# Fitting a minibinder to a Bacillota HD domain protein

An arginine sits in a loop of our target, an HD domain-containing protein from Bacillota, with a glycine on one side and a glutamine and a phenylalanine on the other. This loop, two neighboring helices and a tyrosine from far along the chain make up the site for a 64-residue minibinder. Every structure and binding effect here is a model's prediction, and experiments might disagree.

Target: MERFQKIIWNKRYKEEYEKLQNLEQGRQFCGHDMNHFLAVARLCYIFSLERNENLSKDIIYGTAFLHDLGRTVQYEKGISHEEAGAELAEIILKECDYEPEEIKVITEVIRNHRTGASEDHSFAEMFYLADKLSRDCIHCKARKDCYWPDDKKNDTYIC

Starting binder: SLAFLRSAELRALVARLYKGGFDEDDIAIYVRKNYGFEGMPLAEIRRPVREAIERYREYLRRRQ

Folding the sequences together gives this model.
């Protein structure tokens, strides 16, 4: 079993993911579910291939599955999800046999993504683009009330 | 209690969280979880949260 597949079957991940889904019931704006995580991972992997970066699926999918998981702590405690998410991600990645260097890369992207600061500009840039561009704004039911400026909304599908 | 949803305490909380980057869904979810409204549809909490956000944004505009 590939290591990123171990994440989705990890008991700690499954418990936090289900908690996240329960907490987000009734959310009108972009949600944080597996369809979103998969869209981000797949688009980021496409970018990696197009740029000849050769980043592994373990890195890209691992980051995508974990990057918003800290929102459970944000909803429960009112603190930023980046740091709580990075700490939770470190625990889960160790349980899924990730190497220390891989854990460092993944948690750095998660911890710092709201500020845009990152030492690995190539992967961090691709991941944040994939996160933004993966959203379907064309058929979004909340488009009229969405706080994204019109020029930030996605008016095309990236394929 | 339901009185909290019309209180100055709610308005202060909403202003702090909104300033911190939380959208109206984030704030409504936080309030539902932490103030005893777990059985309430999110839309009923979101309404007073949205009103508090609008009040805070008007306050900021007057400071400009």
């Amino acid at each position: 079993m590939e290591r990123f597949q171990k994440i989705i079957w990890n008991k700690r991940y499954k418990e936090e993911y289900e908690k996240l889904q329960n907490l987000e019931q009734g959310r009108q704006f972009c949600g944080h579910d597996m369809n979103h995580f998969l869209a981000v991972a797949r688009l980021c992997y496409i970018f990696s291939l197009e740029r000849n970066e050769n980043l592994s699926k373990d890195i890209i999918y691992g980051t995508a599955f974990l990057h918003d998981l800290g929102r459970t702590v944000q909803y429960e405690k009112g603190i930023s999800h980046e740091e709580a998410g990075a700490e939770l991600a470190e625990i889960i990645l160790k349980e899924c046999d990730y190497e220390p260097e891989e854990i460092k890369v993944i948690t750095e992207v998660i911890r710092n993504h709201r500020t845009g600061a990152s030492e690995d500009h190539s992967f961090a840039e691709m991941f944040y683009l994939a996160d933004k561009l993966s959203r379907d704004c064309i058929h979004c039911k909340a488009r009229k009330d969405c706080y994204w400026p019109d020029d930030k909304k996605n008016d095309t599908y990236i394929c | 209690s339901l009185a909290f949803l019309r209180s100055a305490e709610l308005r202060a909380l909403v202003a702090r969280l909104y300033k911190g980057g939380f959208d109206e869904d984030d704030i409504a979810i936080y309030v539902r979880k932490n103030y005893g409204f777990e059985g309430m549809p999110l839309a009923e909490i979101r309404r007073p949260v949205r009103e508090a956000i609008e009040r805070y944004r008007e306050y900021l505009r007057r400071r400009q």

The arginine is the target's R27, and it forms salt bridges with the binder's D23 and D26. Each step makes one or two swaps in the binder and is compared with the incumbent, the best design so far.

## Helix 3 and the residues leading into it

Would L17R with Y30H mature affinity? The binder's L17 only grazes the target's G78, while Y30 rests against K77 and G78. No, predicted affinity erodes sharply, and the variant finds no reliable pose. Trading a leucine for a charge may disturb the binder's fold, or histidine may cover too little surface, but we cannot separate the two.

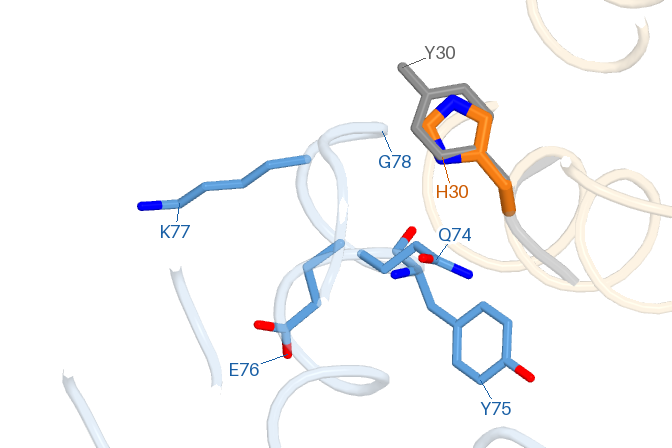
Y30H near the target's K77 and G78, with the variant laid onto the earlier pose; in close-ups the old side chain is gray, the new one orange and target residues blue. The close-ups each come from a single predicted structure, whose polar contacts are dashed; a bond that most other predictions lack is treated as absent in the text.

What is your estimate for E24L with I53Y: does binding strengthen, weaken or hold? The binder's E24 hydrogen-bonds to the target's Q28 and lies against F29, while I53 has no lasting contact. It strengthens, by the model's estimate, and both swaps enter the incumbent. L24 packs against the target's F29 and Y147, and Y53 also reaches Y147. The binder's R50 and R57 gain hydrogen bonds to the target backbone at D145 and Y147, respectively. Nonpolar surface probably suits these aromatic rings, though neither swap can claim the credit alone.

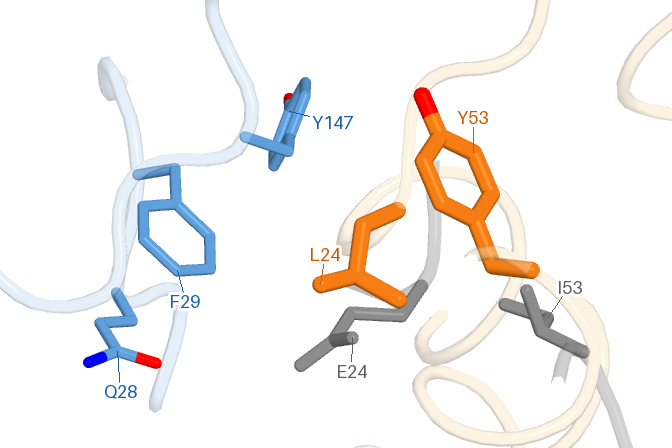
E24L and I53Y with the target's Q28, F29 and Y147.

Should we expect F22A to leave binding intact? The binder's F22, in the loop before helix 3, lies against the target's Q74 and G78. Predicted binding changes greatly for the worse. Alanine keeps neither contact, and several hydrogen bonds go too, including one from the binder's G21 backbone to the target's R114. Glycine has no side chain, so G78 likely offers an open surface that takes a large group to cover.

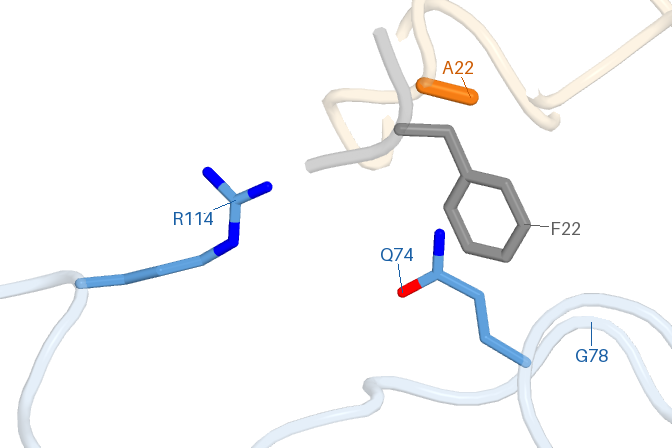
F22A with the target's Q74, G78 and R114.

Do F22M and D25N together improve binding or spoil it? F22 covers the target's Q74 and G78, while the binder's D25, early in helix 3, touches R27 and hydrogen-bonds to the backbone of Q28 and F29. They spoil it badly in the prediction. M22 keeps only Q74, and N25 still touches R27 but loses the backbone bonds. A carboxylate accepts hydrogen bonds from backbone NH groups better than a neutral amide does, so the lost charge may matter, as may the lost ring.

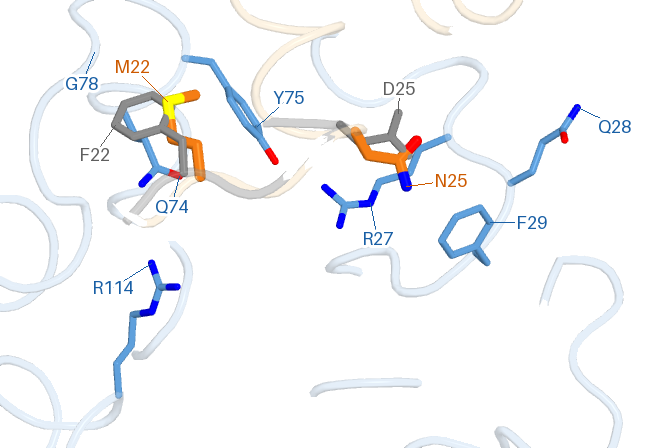
F22M and D25N with the target's R27, Q28, F29, Q74 and G78.

Tighter or looser after I29F? The binder's I29, in helix 3, nestles against the target's E24 and Y75. Far looser, the model predicts, with no dependable pose. Both side chains are hydrophobic, so shape is the likely problem: a rigid ring may not fit where isoleucine does.

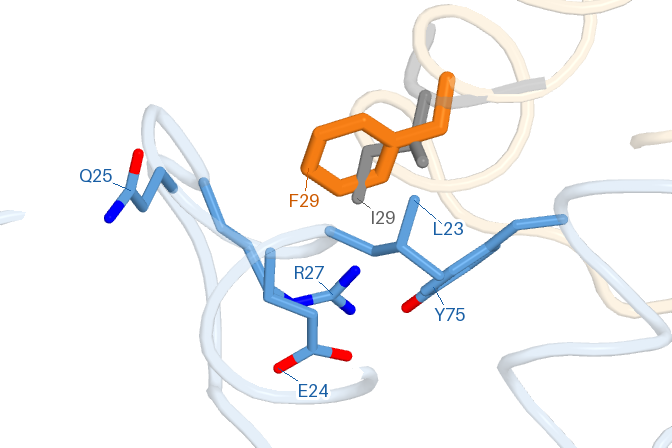
I29F with the target's L23, E24, R27 and Y75.

## Backbone contacts and the flanks of the site

Does R50Y hold the target more firmly than the incumbent does? The binder's R50, in helix 4, hydrogen-bonds to the backbone of the target's D145. No, less firmly, as modelled. Tyrosine makes no persistent contact, and the binder's R57 loses its bond to the target's Y147. Arginine's reach and hydrogen-bond donors seem better suited to this gap.

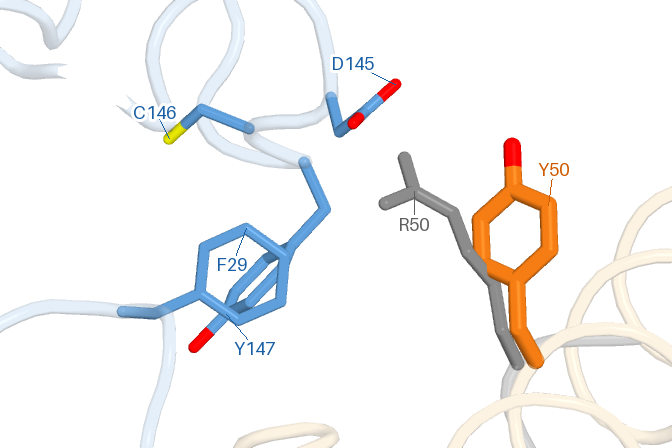
R50Y with the target's F29, D145, C146 and Y147.

Would D25S with R32K count as affinity maturation? D25 touches the target's R27 and holds the backbone of Q28 and F29, while the binder's R32 bonds to the backbone of L23 and Q25. No, computed affinity falls steeply, and no convincing pose emerges. Serine is short and uncharged, and lysine lacks arginine's broad spread of donors, so either could loosen the grip on the target's main chain.

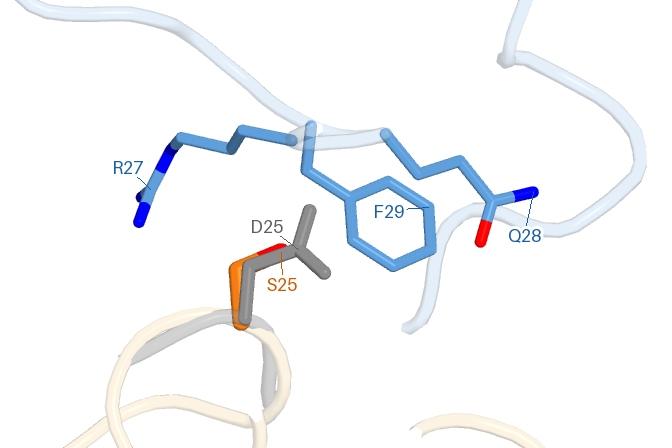
D25S with the target's R27, Q28 and F29.

How would you call F22W with K33E: stronger, weaker or unchanged? F22 sits on the target's Q74 and G78, and the binder's K33, in helix 3, leans on E76. Stronger, by this estimate, and the incumbent takes both swaps. W22 keeps the same partners, while E33 now touches the target's L23. The broader ring may cover G78 better, but the glutamate could contribute too, and the contacts do not settle it.

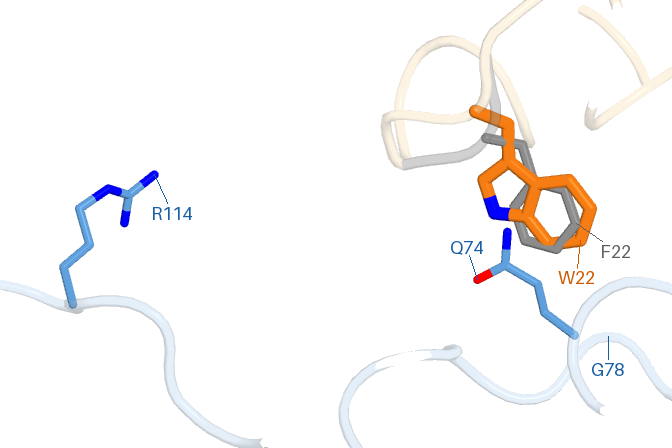
F22W with the target's Q74, G78 and R114.

Will W22K with R50K change binding or leave it alone? W22 covers the target's Q74 and G78, and R50 bonds to the D145 backbone. The predicted change is much for the worse, leaving no trustworthy pose. Lysine offers no flat face at position 22, which fits the alanine result, although its shorter reach at position 50 may share the blame.

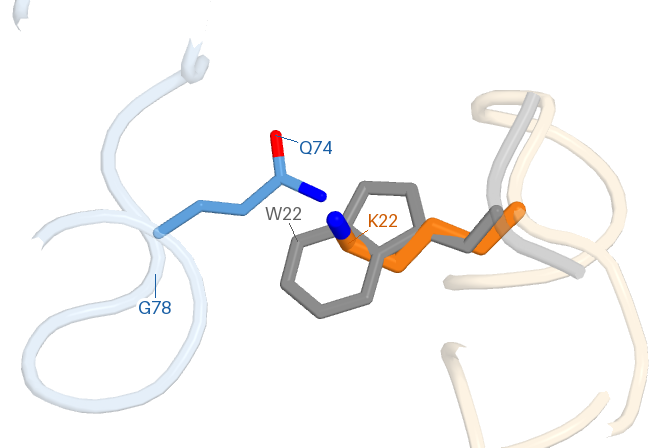
W22K, laid onto the earlier pose, with the target's Q74 and G78.

## Around the arginine loop

Does L42N with R46M tend to help binding or harm it? In the binder's helix 4, L42 packs against the target's G26 and R27, while R46 bonds to the G26 backbone and lies along Q28. The model expects severe harm. N42 picks up a hydrogen bond to the G26 backbone, but M46 has no stable contact. Methionine cannot donate a hydrogen bond, and asparagine's new one apparently fails to repay the combined losses.

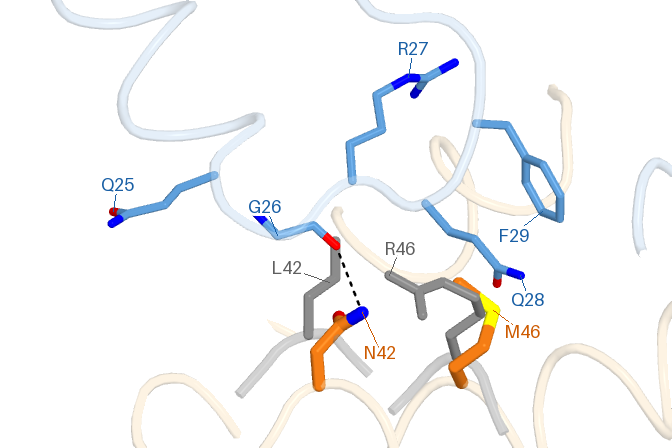
L42N and R46M with the target's G26, R27 and Q28.

Is the complex tighter or looser with D23N and R46K? The binder's D23 forms a salt bridge with the target's R27 and both touches and hydrogen-bonds to Y147, while R46 holds G26 and Q28. Much looser, in the calculation. N23 retains only the packing against Y147, and K46 bonds to Q28 but releases G26. These swaps look conservative, yet one removes a charge and the other a guanidinium group, either of which the loop may need.

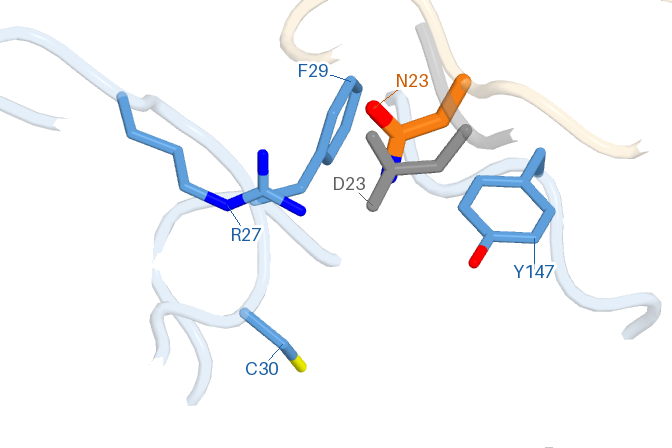
D23N with the target's R27, F29 and Y147.

Is the target bound more firmly after D23P and R50W? D23 engages the target's R27 and Y147, and R50 the D145 backbone. No, far less firmly, by prediction. P23 rests on Y147 without the salt bridge or hydrogen bond, and W50 merely brushes the target's F29 and D145. Lost polar contacts at both positions are a plausible cause.

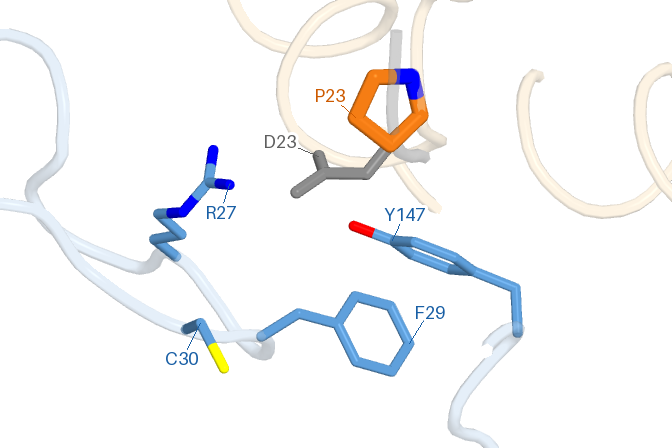
D23P with the target's R27, F29 and Y147.

## The rim of the interface

Is Y35K an affinity-maturing swap? The binder's Y35, in the loop after helix 3, has no regular partner on the target. No, predicted affinity stays about flat, and the incumbent keeps its tyrosine. Lysine finds no partner either, which probably explains the tolerance.

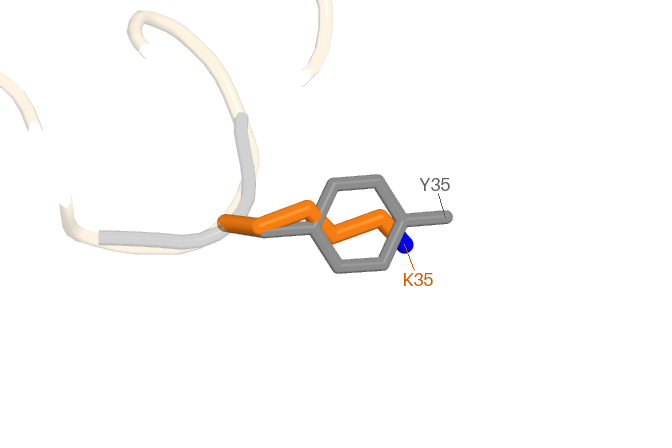
Y35K, with no target residue close enough to draw.

What would you estimate for L24F with L42R: a gain, a loss or neither? The binder's L24 packs against the target's F29 and Y147, and L42 against G26 and R27. A loss, by the model's reckoning. F24 keeps only F29. R42 touches the target's Q25 and bonds to the backbone of N22 and Q25, but the binder's R46 loses its bond to G26. The larger side chains may displace good contacts as they add new ones.

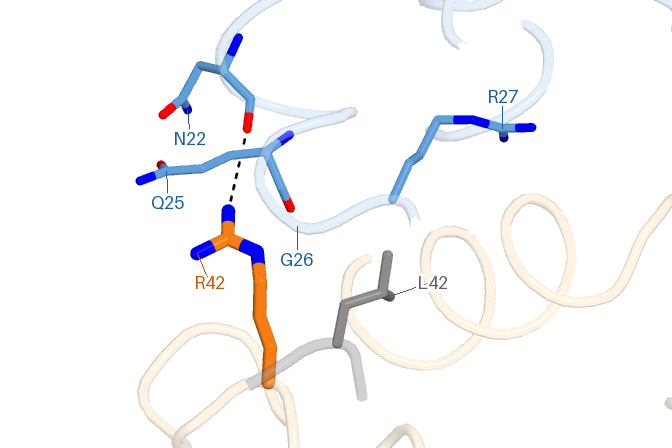
L42R with the target's N22, Q25, G26 and R27.

Should L60E leave binding as it is? The binder's L60, late in helix 4, makes no sustained contact with the target. Predicted binding changes for the better, and the swap joins the incumbent. E60 does not engage the target either, so its own contacts cannot explain the gain. Elsewhere, the binder's E54 now touches and hydrogen-bonds to the target's Y147, and R50 bonds to Q28, while a few packing contacts lapse. Helix 4 may have settled a little differently.

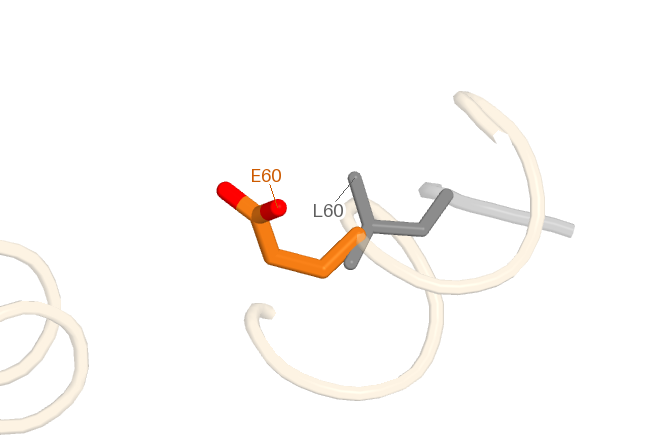
L60E, with no target residue near enough to show.

Do D25H and L42S improve binding or spoil it? D25 lies against the target's R27 and Q28 and bonds to the backbone of Q28 and F29, while L42 touches G26. They spoil modelled binding severely, and no credible pose remains. Histidine is bulkier than aspartate and lacks its negative charge, while serine gives up leucine's nonpolar surface; either might be responsible.

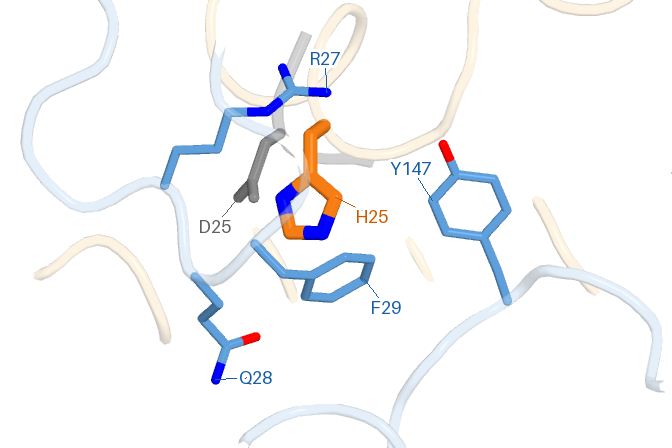
D25H with the target's R27, Q28, F29 and Y147.

## The interface as a whole

The best design carries F22W, E24L, K33E, I53Y and L60E. It has a confidently modelled interface and is predicted to bind far better than the starting design.

Final binder: SLAFLRSAELRALVARLYKGGWDLDDIAIYVRENYGFEGMPLAEIRRPVREAYERYREYERRRQ

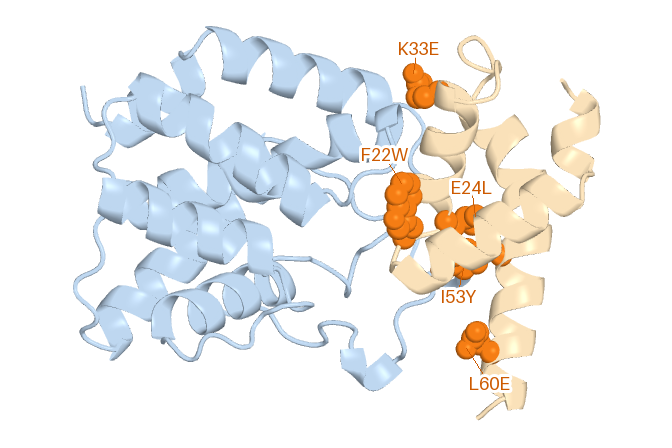
The final complex, with the target pale blue, the binder pale orange and the side chains that differ from the start as orange spheres.

What does this target want? The predictions favor an acidic center, with the binder's D23 and D26 paired with the target's R27, D26 also reaching R71, and D25 holding the backbone of Q28 and F29. D26 was never varied, and D23 and D25 changed only alongside other positions, but every variant that replaced either fared much worse.

Around that center, they favor a large aromatic at binder position 22 over the target's Q74 and G78, and a compact hydrophobe such as isoleucine at 29 against Y75. These have the most direct support, since F22A and I29F were each tried alone. The best design also sets L24 against the target's F29 and Y147, Y53 against Y147, and L42 against G26. Arginines at binder positions 32, 46 and 50 supply hydrogen bonds to the target's 23–28 stretch, with the clearest evidence for R50.

The predictions argue against shrinking position 22, putting a ring at 29 or 50, neutralizing the aspartates, or assuming that lysine can stand in for arginine. Away from the contact surface, they tolerate lysine at 35 and favor glutamate over leucine at 60.